The target was a flavin reductase like domain-containing protein.

Target sequence: MNSVYAAAPELGTEACRSLYRKLAAGVTVVTTCGLDGEPQGLTASSVTTLSLRPPMMLVCLATGSGTLAAIRTRRAFAIHLLRAEQTALAAAFASSSGTGKFAGVEFQWALGIPVLPGTMGWATCALADERRYGDHSVVVGSVISVSDGKGEPLIWHDRRFRELSARERRDAFAEN

Starting binder: DDDDDDDREYILGKEALLEYLREQGLSEEVIEKIIKFIKKFNEDPSDPDQFRLTPKAARKVFAYIDALIAYYRKR

Modelled complex:
């Protein structure tokens, strides 16, 4: 040990941000509903599947998020996988404006929360757990229902919306 | 009445739904009413673990569930 562990400098946030931008992720919109019946939502790329037995997913939300606060009271939320052509929808739910996000957005009510029927697919979730880690909370959902639709995914990578190529790479072991 | 989502399928997990409805405070009697209602629309009765619904059926089912939750929340 050639250093004082307690005095070791922390890794700078810009170095982490530079790395994190390279982690490609599917774009989602997370929705819920406030106590006044007002729909809430935000764009998120920190979503993953967690379990099949039982079916569970998770999303990471900033600790100050109004959507996180609404999830705590509603105890339900939905996760929507966006299609490649839905960049306008992604941008609308990424904005900081709390009101008007749903203006002009078609949605339906399911289990007291809004669902967005035009997306590539969605899951409605009951809140199973929430735990804070640093400046975000991991929000775990028990999947109640799914609707699987059509389309190719919208991707977030290097601060850009991207889409998958129509071409598949040939498997090196495939027939010749 | 133009519902453009008629092509999607909705899959509703039975156990997850039951756990959610109990968490919402509904009695087993009310939950049985909900399950009976869902079964009227279920397109795959051979699967005991889930319900398969058309988009139109799902809207009716969710509206029914949401109304009952709201009604019994006031009690």
């Amino acid at each position: 040990m050639n250093s004082v562990y307690a005095a070791a400098p922390e890794l700078g946030t810009e170095a982490c941000r530079s790395l994190y931008r390279k982690l490609a992720a599917g774009v989602t919109v997370v929705t819920t509903c406030g106590l006044d019946g007002e729909p809430q939502g935000l764009t998120a790329s920190s979503v993953t599947t967690l379990s099949l037995r039982p079916p569970m997913m998770l999303v990471c939300l900033a600790t100050g998020s109004g959507t996180l606060a609404a999830i705590r009271t509603r105890r339900a939320f939905a996760i929507h996988l966006l299609r490649a052509e839905q960049t306008a929808l992604a941008a609308a739910f990424a904005s900081s404006s709390g009101t008007g996000k749903f203006a002009g957005v078609e949605f339906q009510w399911a289990l007291g929360i809004p669902v967005l029927p035009g997306t590539m697919g969605w899951a409605t979730c009951a809140l199973a757990d929430e735990r804070r880690y640093g400046d975000h909370s991991v929000v775990v959902g028990s999947v109640i229902s799914v609707s699987d639709g059509k389309g190719e995914p919208l991707i977030w990578h290097d601060r850009r919306f991207r889409e998958l190529s129509a071409r598949e790479r040939r498997d090196a072991f495939a027939e010749n | 009445d133009d519902d453009d989502d008629d092509d999607r399928e909705y899959i509703l997990g039975k156990e997850a739904l039951l756990e959610y409805l109990r968490e919402q405070g509904l009695s087993e009697e009310v939950i049985e009413k909900i399950i009976k209602f869902i079964k009227k629309f279920n397109e795959d009765p051979s699967d005991p673990d889930q319900f398969r619904l058309t988009p139109k059926a799902a809207r009716k089912v969710f509206a029914y569930i949401d109304a009952l939750i709201a009604y019994y929340r006031k009690r």

All structures and shifts in binding described here were computational predictions, and none was checked by experiment.

## Variant 1: F62Q, D66M

F62Q and D66M, in the binder's third helix, sharply reduced predicted binding. In the parent sequence, Phe62 rested against the target's Ala110 and Leu111, while Asp66 hydrogen-bonded to the target backbone at Leu111 and Gly112. The variant could not be placed reliably, so the loss of these contacts was only a plausible explanation. The parent sequence was kept.

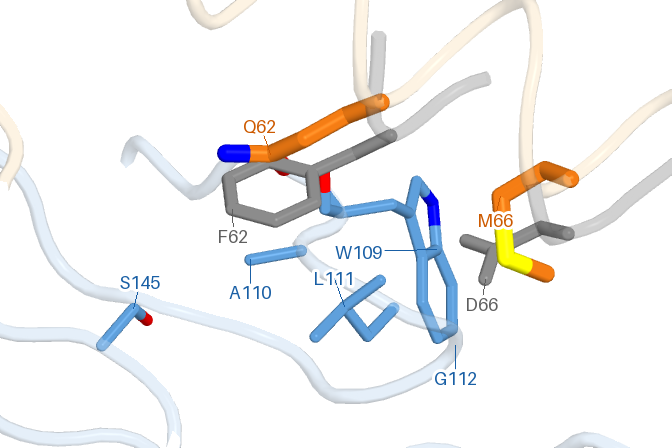
F62Q and D66M near target Ala110, Leu111 and Gly112, with old side chains gray, new ones orange and target residues blue. Each close-up shows one of several predicted models, with close polar atoms joined by dashes; only those that persist from model to model count as bonds in the text.

## Variant 2: L12N, E23D, R59Y

With L12N, E23D and R59Y, predicted affinity fell steeply. Originally, binder Leu12 lay against target Ile144 and Ser145, Glu23 formed a salt bridge with target Arg75, and Arg59 touched target Gln108. No dependable model of the new complex emerged to show which change mattered.

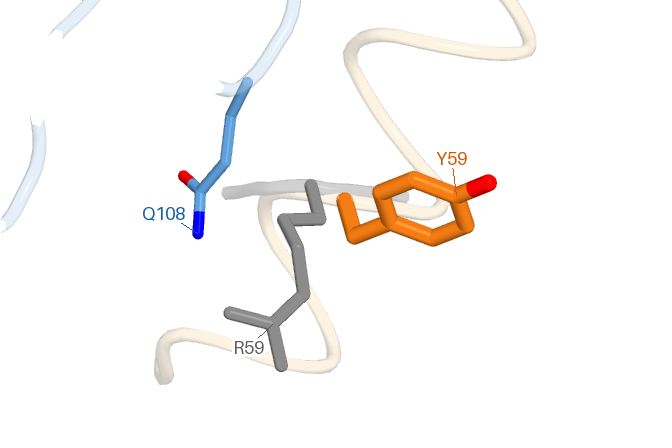
R59Y beside target Gln108, with the variant superimposed on the parent's pose.

## Variant 3: D5A, R8P, F62D

The combination of D5A, R8P and F62D underperformed badly in silico. Binder Asp5 had little contact to lose, but Pro8 gave up arginine's hydrogen bonds to the target backbone at Pro117 and Thr119. Asp62 no longer reached target Leu111, and a charge probably suited that nonpolar patch poorly.

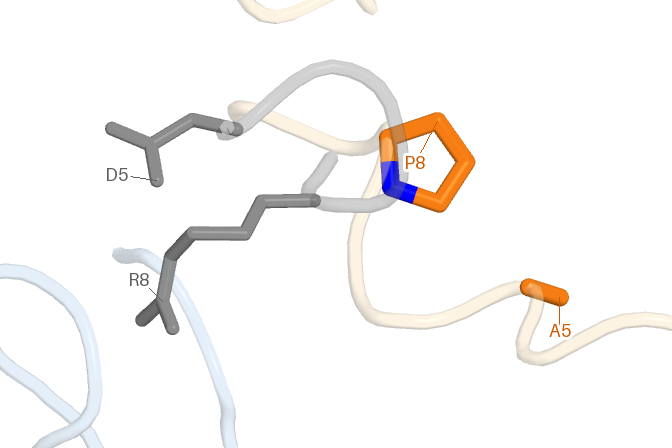
R8P and D5A, with the old binder superimposed on the new pose.

## Variant 4: E23D, D66W

Predicted affinity decreased with E23D and D66W. Binder Asp23 preserved the salt bridge to target Arg75. Trp66 leaned on the target's Arg74, Leu111 and Gly112 but lost aspartate's hydrogen bonds, suggesting that bulk was a poor substitute for them.

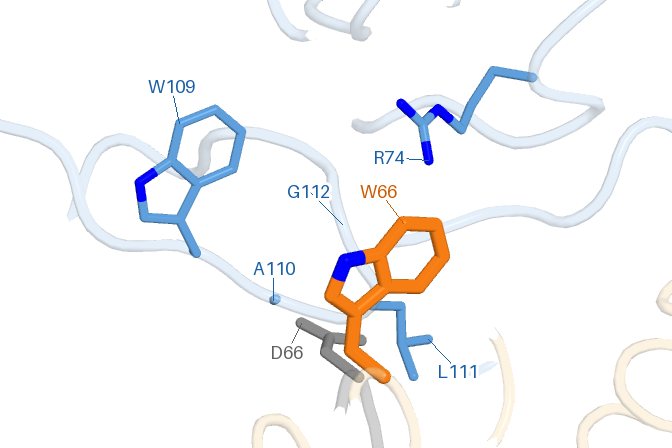
D66W beside target Arg74, Leu111 and Gly112.

## Variant 5: R8P, I11V, D66I

R8P, I11V and D66I greatly reduced predicted binding. The binder's Pro8 and Ile66 both touched the target, but neither side chain could form hydrogen bonds. In the binder's first strand, the smaller Val11 kept its backbone bond to target Val146 but stopped packing against it. Any of these losses could have contributed.

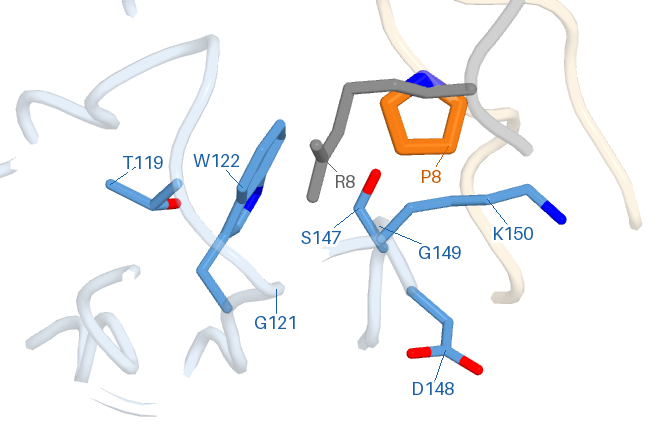
R8P near target Thr119 and Asp148.

## Variant 6: D5W, D66V

Pairing D5W with D66V brought a large drop in predicted affinity. Binder Trp5 found no lasting partner, while Val66 touched target Leu111 without bonding to the loop's backbone. Since position 5 had hardly engaged the target, the missing bonds at 66 were the likelier cause.

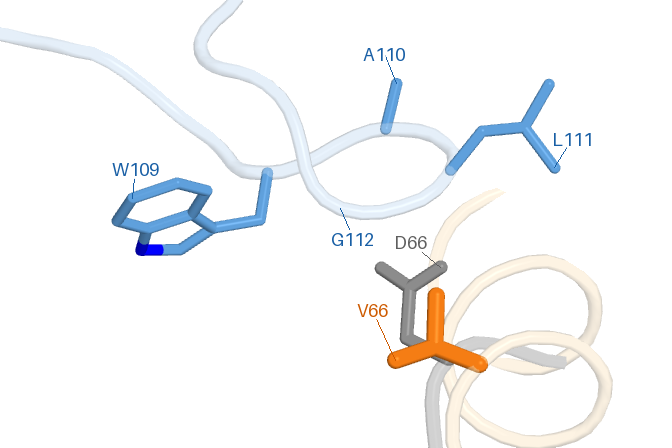
D66V against the target's Trp109 to Gly112.

## Variant 7: R8Y, Q50R, D66N

The variant carrying R8Y, Q50R and D66N underperformed in silico. Binder Asn66 retained the hydrogen bonds to the target loop and added one to target Trp109, while Arg50 made no stable contact. Tyr8 traded arginine's hydrogen bonds for packing against target Trp122, possibly a costly exchange.

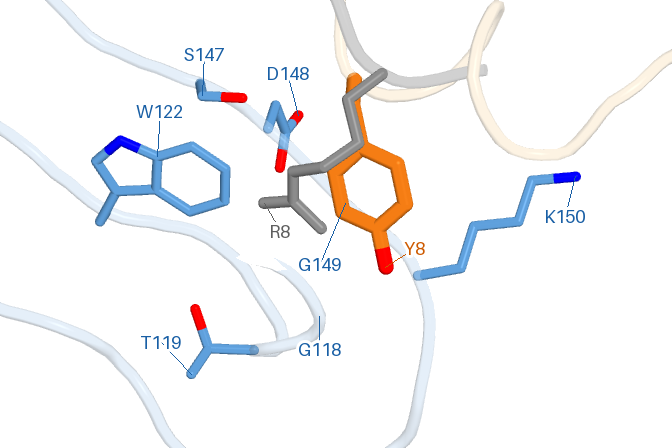
R8Y near target Thr119 and Trp122.

## Variant 8: E9V, D66N

E9V and D66N left predicted binding essentially unchanged. The binder's backbone hydrogen bond at position 9 moved from target Ser147 to Asp148. Asn66 again bonded to the target backbone at Trp109, Leu111 and Gly112, suggesting that a short polar side chain could serve here without a charge. Neither change was kept.

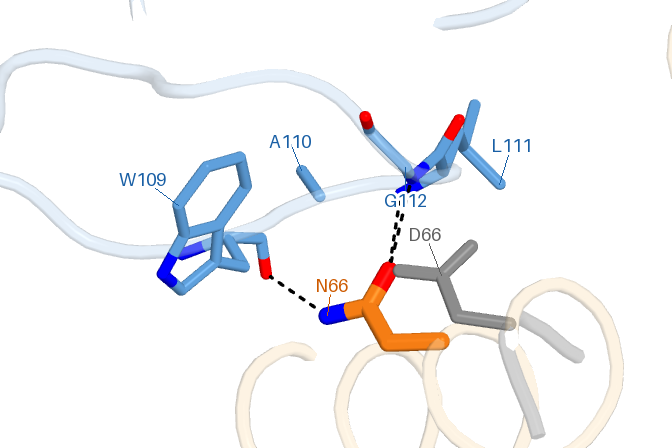
D66N beside target Trp109, Leu111 and Gly112.

## Variant 9: A16S, Y20R

Predicted affinity dropped sharply with A16S and Y20R, both in the binder's first helix. Ser16 still touched target Ile144. Tyr20 had covered the target's Ala76, Leu111, Ala126 and Ile144, and of these Arg20 kept only Ile144. Its new hydrogen bond to the backbone of target Arg74 apparently could not replace an aromatic ring on that hydrophobic surface.

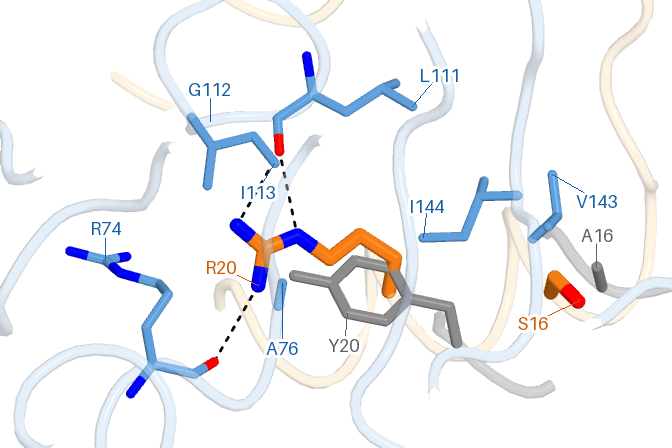
Y20R and A16S near target Arg74, Ala76, Leu111 and Ile144.

## Variant 10: Y10M, G13D

With Y10M and G13D, predicted affinity held steady, and the parent sequence stayed. Binder Met10 lost a hydrogen bond to target Gln108 but spread over the target's Trp122 and Ser145 to Ser147, perhaps compensating. Asp13 maintained the bond to target Ile144, which used only backbone atoms.

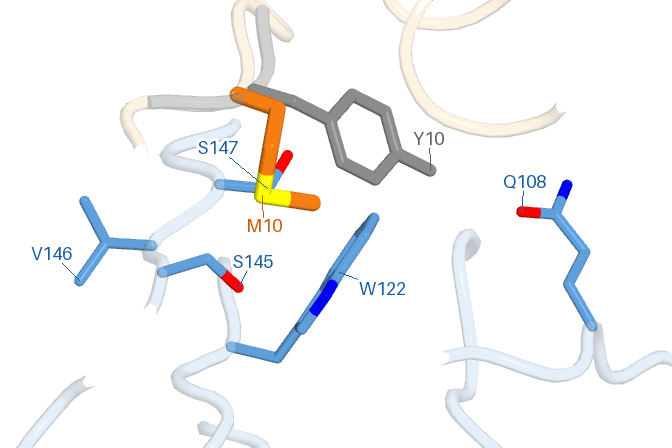
Y10M among target Gln108, Trp122 and Ser145 to Ser147.

## Variant 11: I11V, L17F, E23N

Together, I11V, L17F and E23N strongly reduced predicted binding. Binder Val11 again lost its packing against target Val146, and neutral Asn23 let go of target Arg75. Phe17 stayed on target Ile144, though binder Tyr20 slipped off target Ala76. The cost could not be assigned to one change.

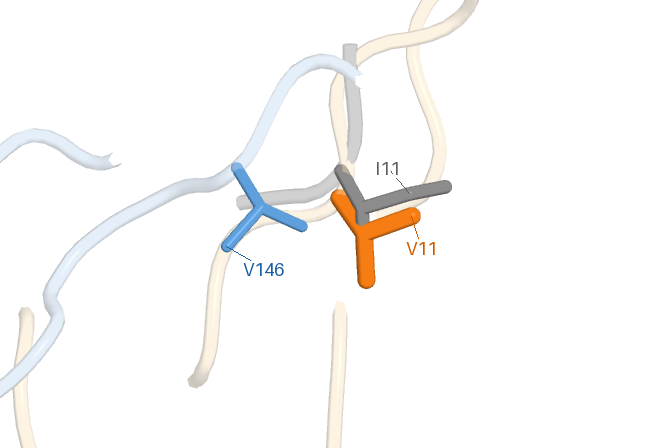
I11V beside target Val146.

## Variant 12: D3S, E9D, D66E

D3S, E9D and D66E lowered predicted affinity. Binder position 3 remained unengaged, and Asp9 lost the hydrogen bond to target Ser147. The longer Glu66 gained a salt bridge with target Arg74 and still bonded to Gly112, but both it and binder Tyr20 lost contact with target Leu111. The extra reach may have disturbed the fit around this loop.

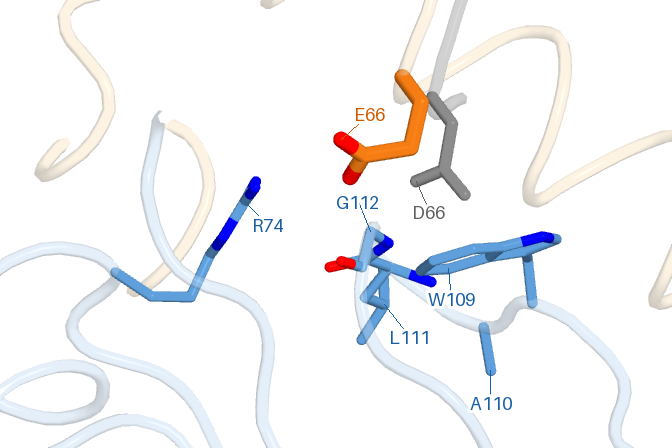
D66E near target Arg74, Leu111 and Gly112.

## Variant 13: R8K, Y20N

Predicted binding was reduced by R8K and Y20N. Binder Lys8 made a backbone bond to target Asp148 in place of arginine's contacts. The small, polar Asn20 reached only Ile144 of the target's hydrophobic patch, again pointing to the value of tyrosine's ring.

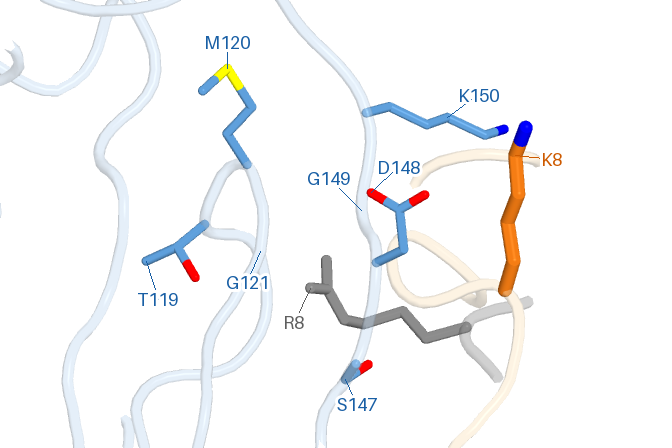
R8K near target Thr119 and Asp148.

## Variant 14: A16G, E23R, R59E

A binder with A16G, E23R and R59E underperformed the parent sequence in silico. Gly16 only grazed target Ile144, and Glu59 lost touch with target Gln108. Arg23 bonded to the backbone of target Leu127 but put a positive charge beside Arg75 on the target. Binder Tyr20 also covered less of its patch, leaving several possible causes.

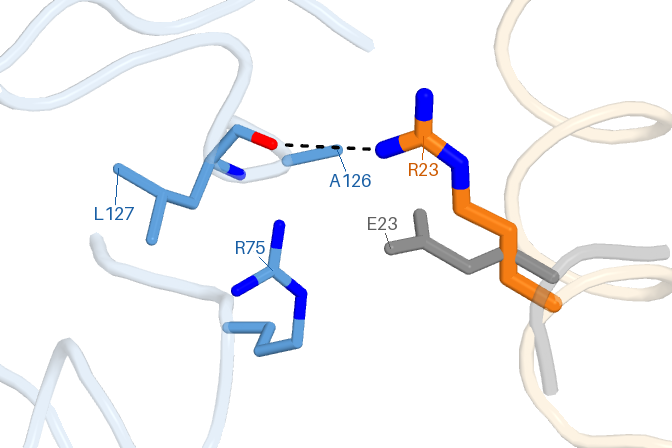
E23R beside target Arg75, Ala126 and Leu127.

## Variant 15: Y10H, I11Y, L12I

Y10H, I11Y and L12I improved predicted binding. Binder His10 stayed against target Trp122 and hydrogen-bonded to target Ser147 instead of Gln108. Tyr11 kept both backbone pairing and packing with target Val146, while Ile12 touched target Ser145 but no longer Ile144. Binder Tyr20 gained a bond to the backbone of target Leu111 and left Ala126.

Tyrosine and isoleucine both suit strands, but the contacts did not single out a source of the gain. All three changes entered the parent sequence.

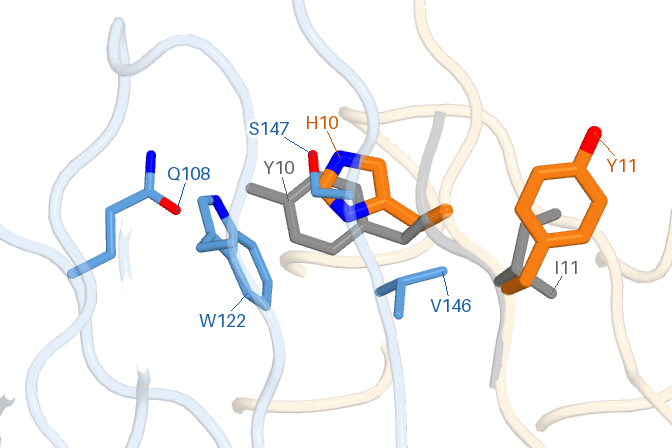
Y10H and I11Y with target Gln108, Trp122, Val146 and Ser147.

## Variant 16: E9D, A16E, E23K

Against the new parent sequence, E9D, A16E and E23K made little difference to predicted binding and were not retained. Binder position 9 remained marginal. Lys23 lost the salt bridge to target Arg75, while Glu16 shifted from target Ile144 to Pro55 and Val143. Either those contacts compensated or the bridge was dispensable here.

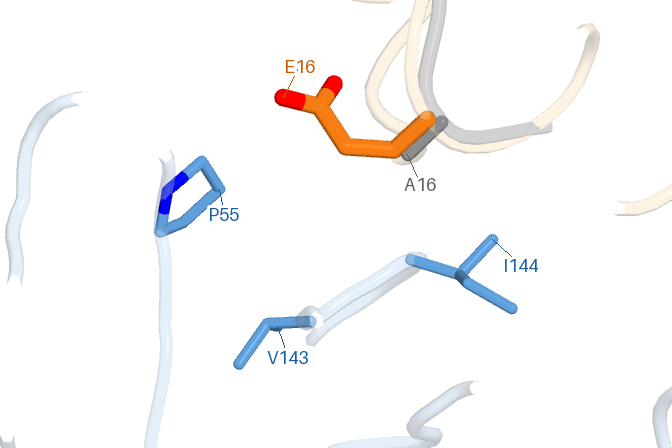
A16E near target Pro55, Val143 and Ile144.

## Variant 17: E23D, A67P

Predicted affinity increased with E23D and A67P, and both were carried forward. The binder's shorter Asp23 kept the salt bridge to target Arg75, while Pro67 had no stable target contact. Elsewhere, binder Leu17 reached target Leu111, Gln24 bonded to the backbone of target Arg74, and Asp66 met target Trp109, although Ala16 left target Ile144.

Proline tends to bend helices and may have adjusted the fit, or the shorter acid may have drawn the first helix closer. Neither change was tested alone.

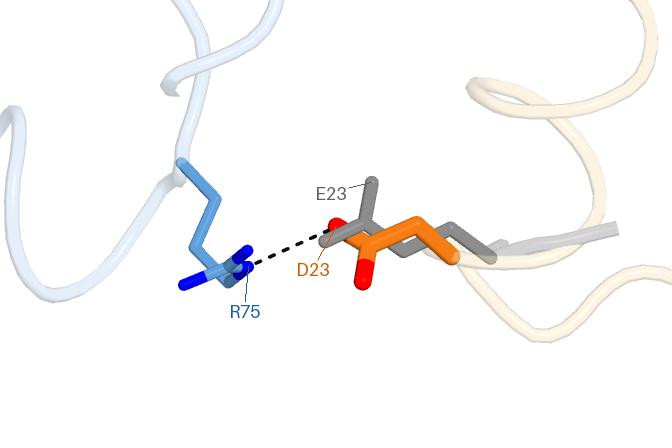
E23D beside target Arg75.

## Variant 18: D5E, D7N, A57G

After D5E, D7N and A57G, predicted binding was about the same, so the parent sequence stood. Binder positions 5 and 57 made no lasting contact before or after. Asn7 still lay against target Lys150 without aspartate's salt bridge, suggesting that this charge pair contributed little.

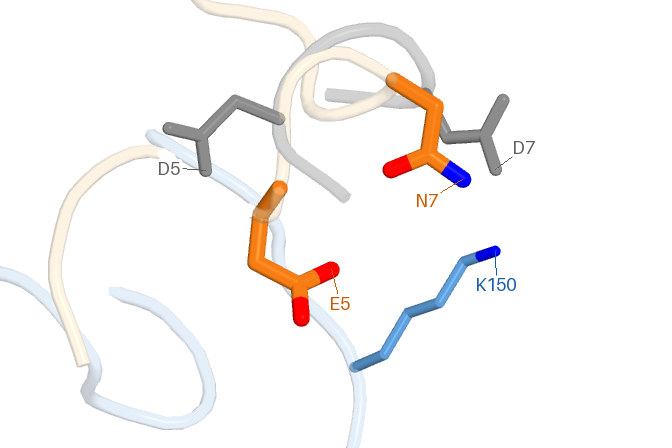
D7N and D5E, with target Lys150.

## What the predictions favored

The best design was variant 17, which carried Y10H, I11Y, L12I, E23D and A67P and far outperformed the starting binder in silico.

Final binder: DDDDDDDREHYIGKEALLEYLRDQGLSEEVIEKIIKFIKKFNEDPSDPDQFRLTPKAARKVFAYIDPLIAYYRKR

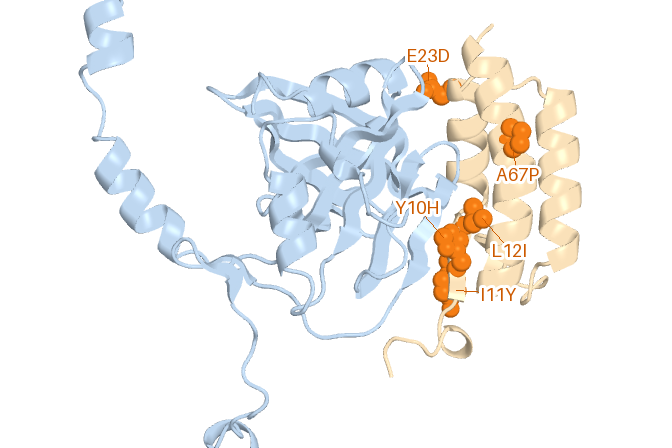
The final complex, with the target pale blue, the binder pale orange and side chains that differ from the start as orange spheres.

Every variant combined changes, so preferences at single positions were inferences. The predictions favored a binder strand paired through positions 11 and 13 with the target backbone at Val146 and Ile144. Position 11 suited a side chain large enough to pack as well, such as isoleucine or tyrosine, while position 10 accepted tyrosine, methionine or histidine against target Trp122.

They also favored hydrophobic cover for the target's Leu111 and Ile144, supplied by the binder's aromatic Tyr20 and Phe62 with Leu17, Ile65 and Ile69. Binder position 66 suited aspartate or asparagine, short enough to bond neatly to the target loop's backbone. The best design had an acid at 23 facing target Arg75, though one variant lost that bridge at no net cost.

The changes to avoid, as modelled, were replacing the rings at binder positions 20 and 62 with polar or charged side chains, putting proline at 8, shrinking 11 to valine, and placing a hydrophobic or longer side chain at 66.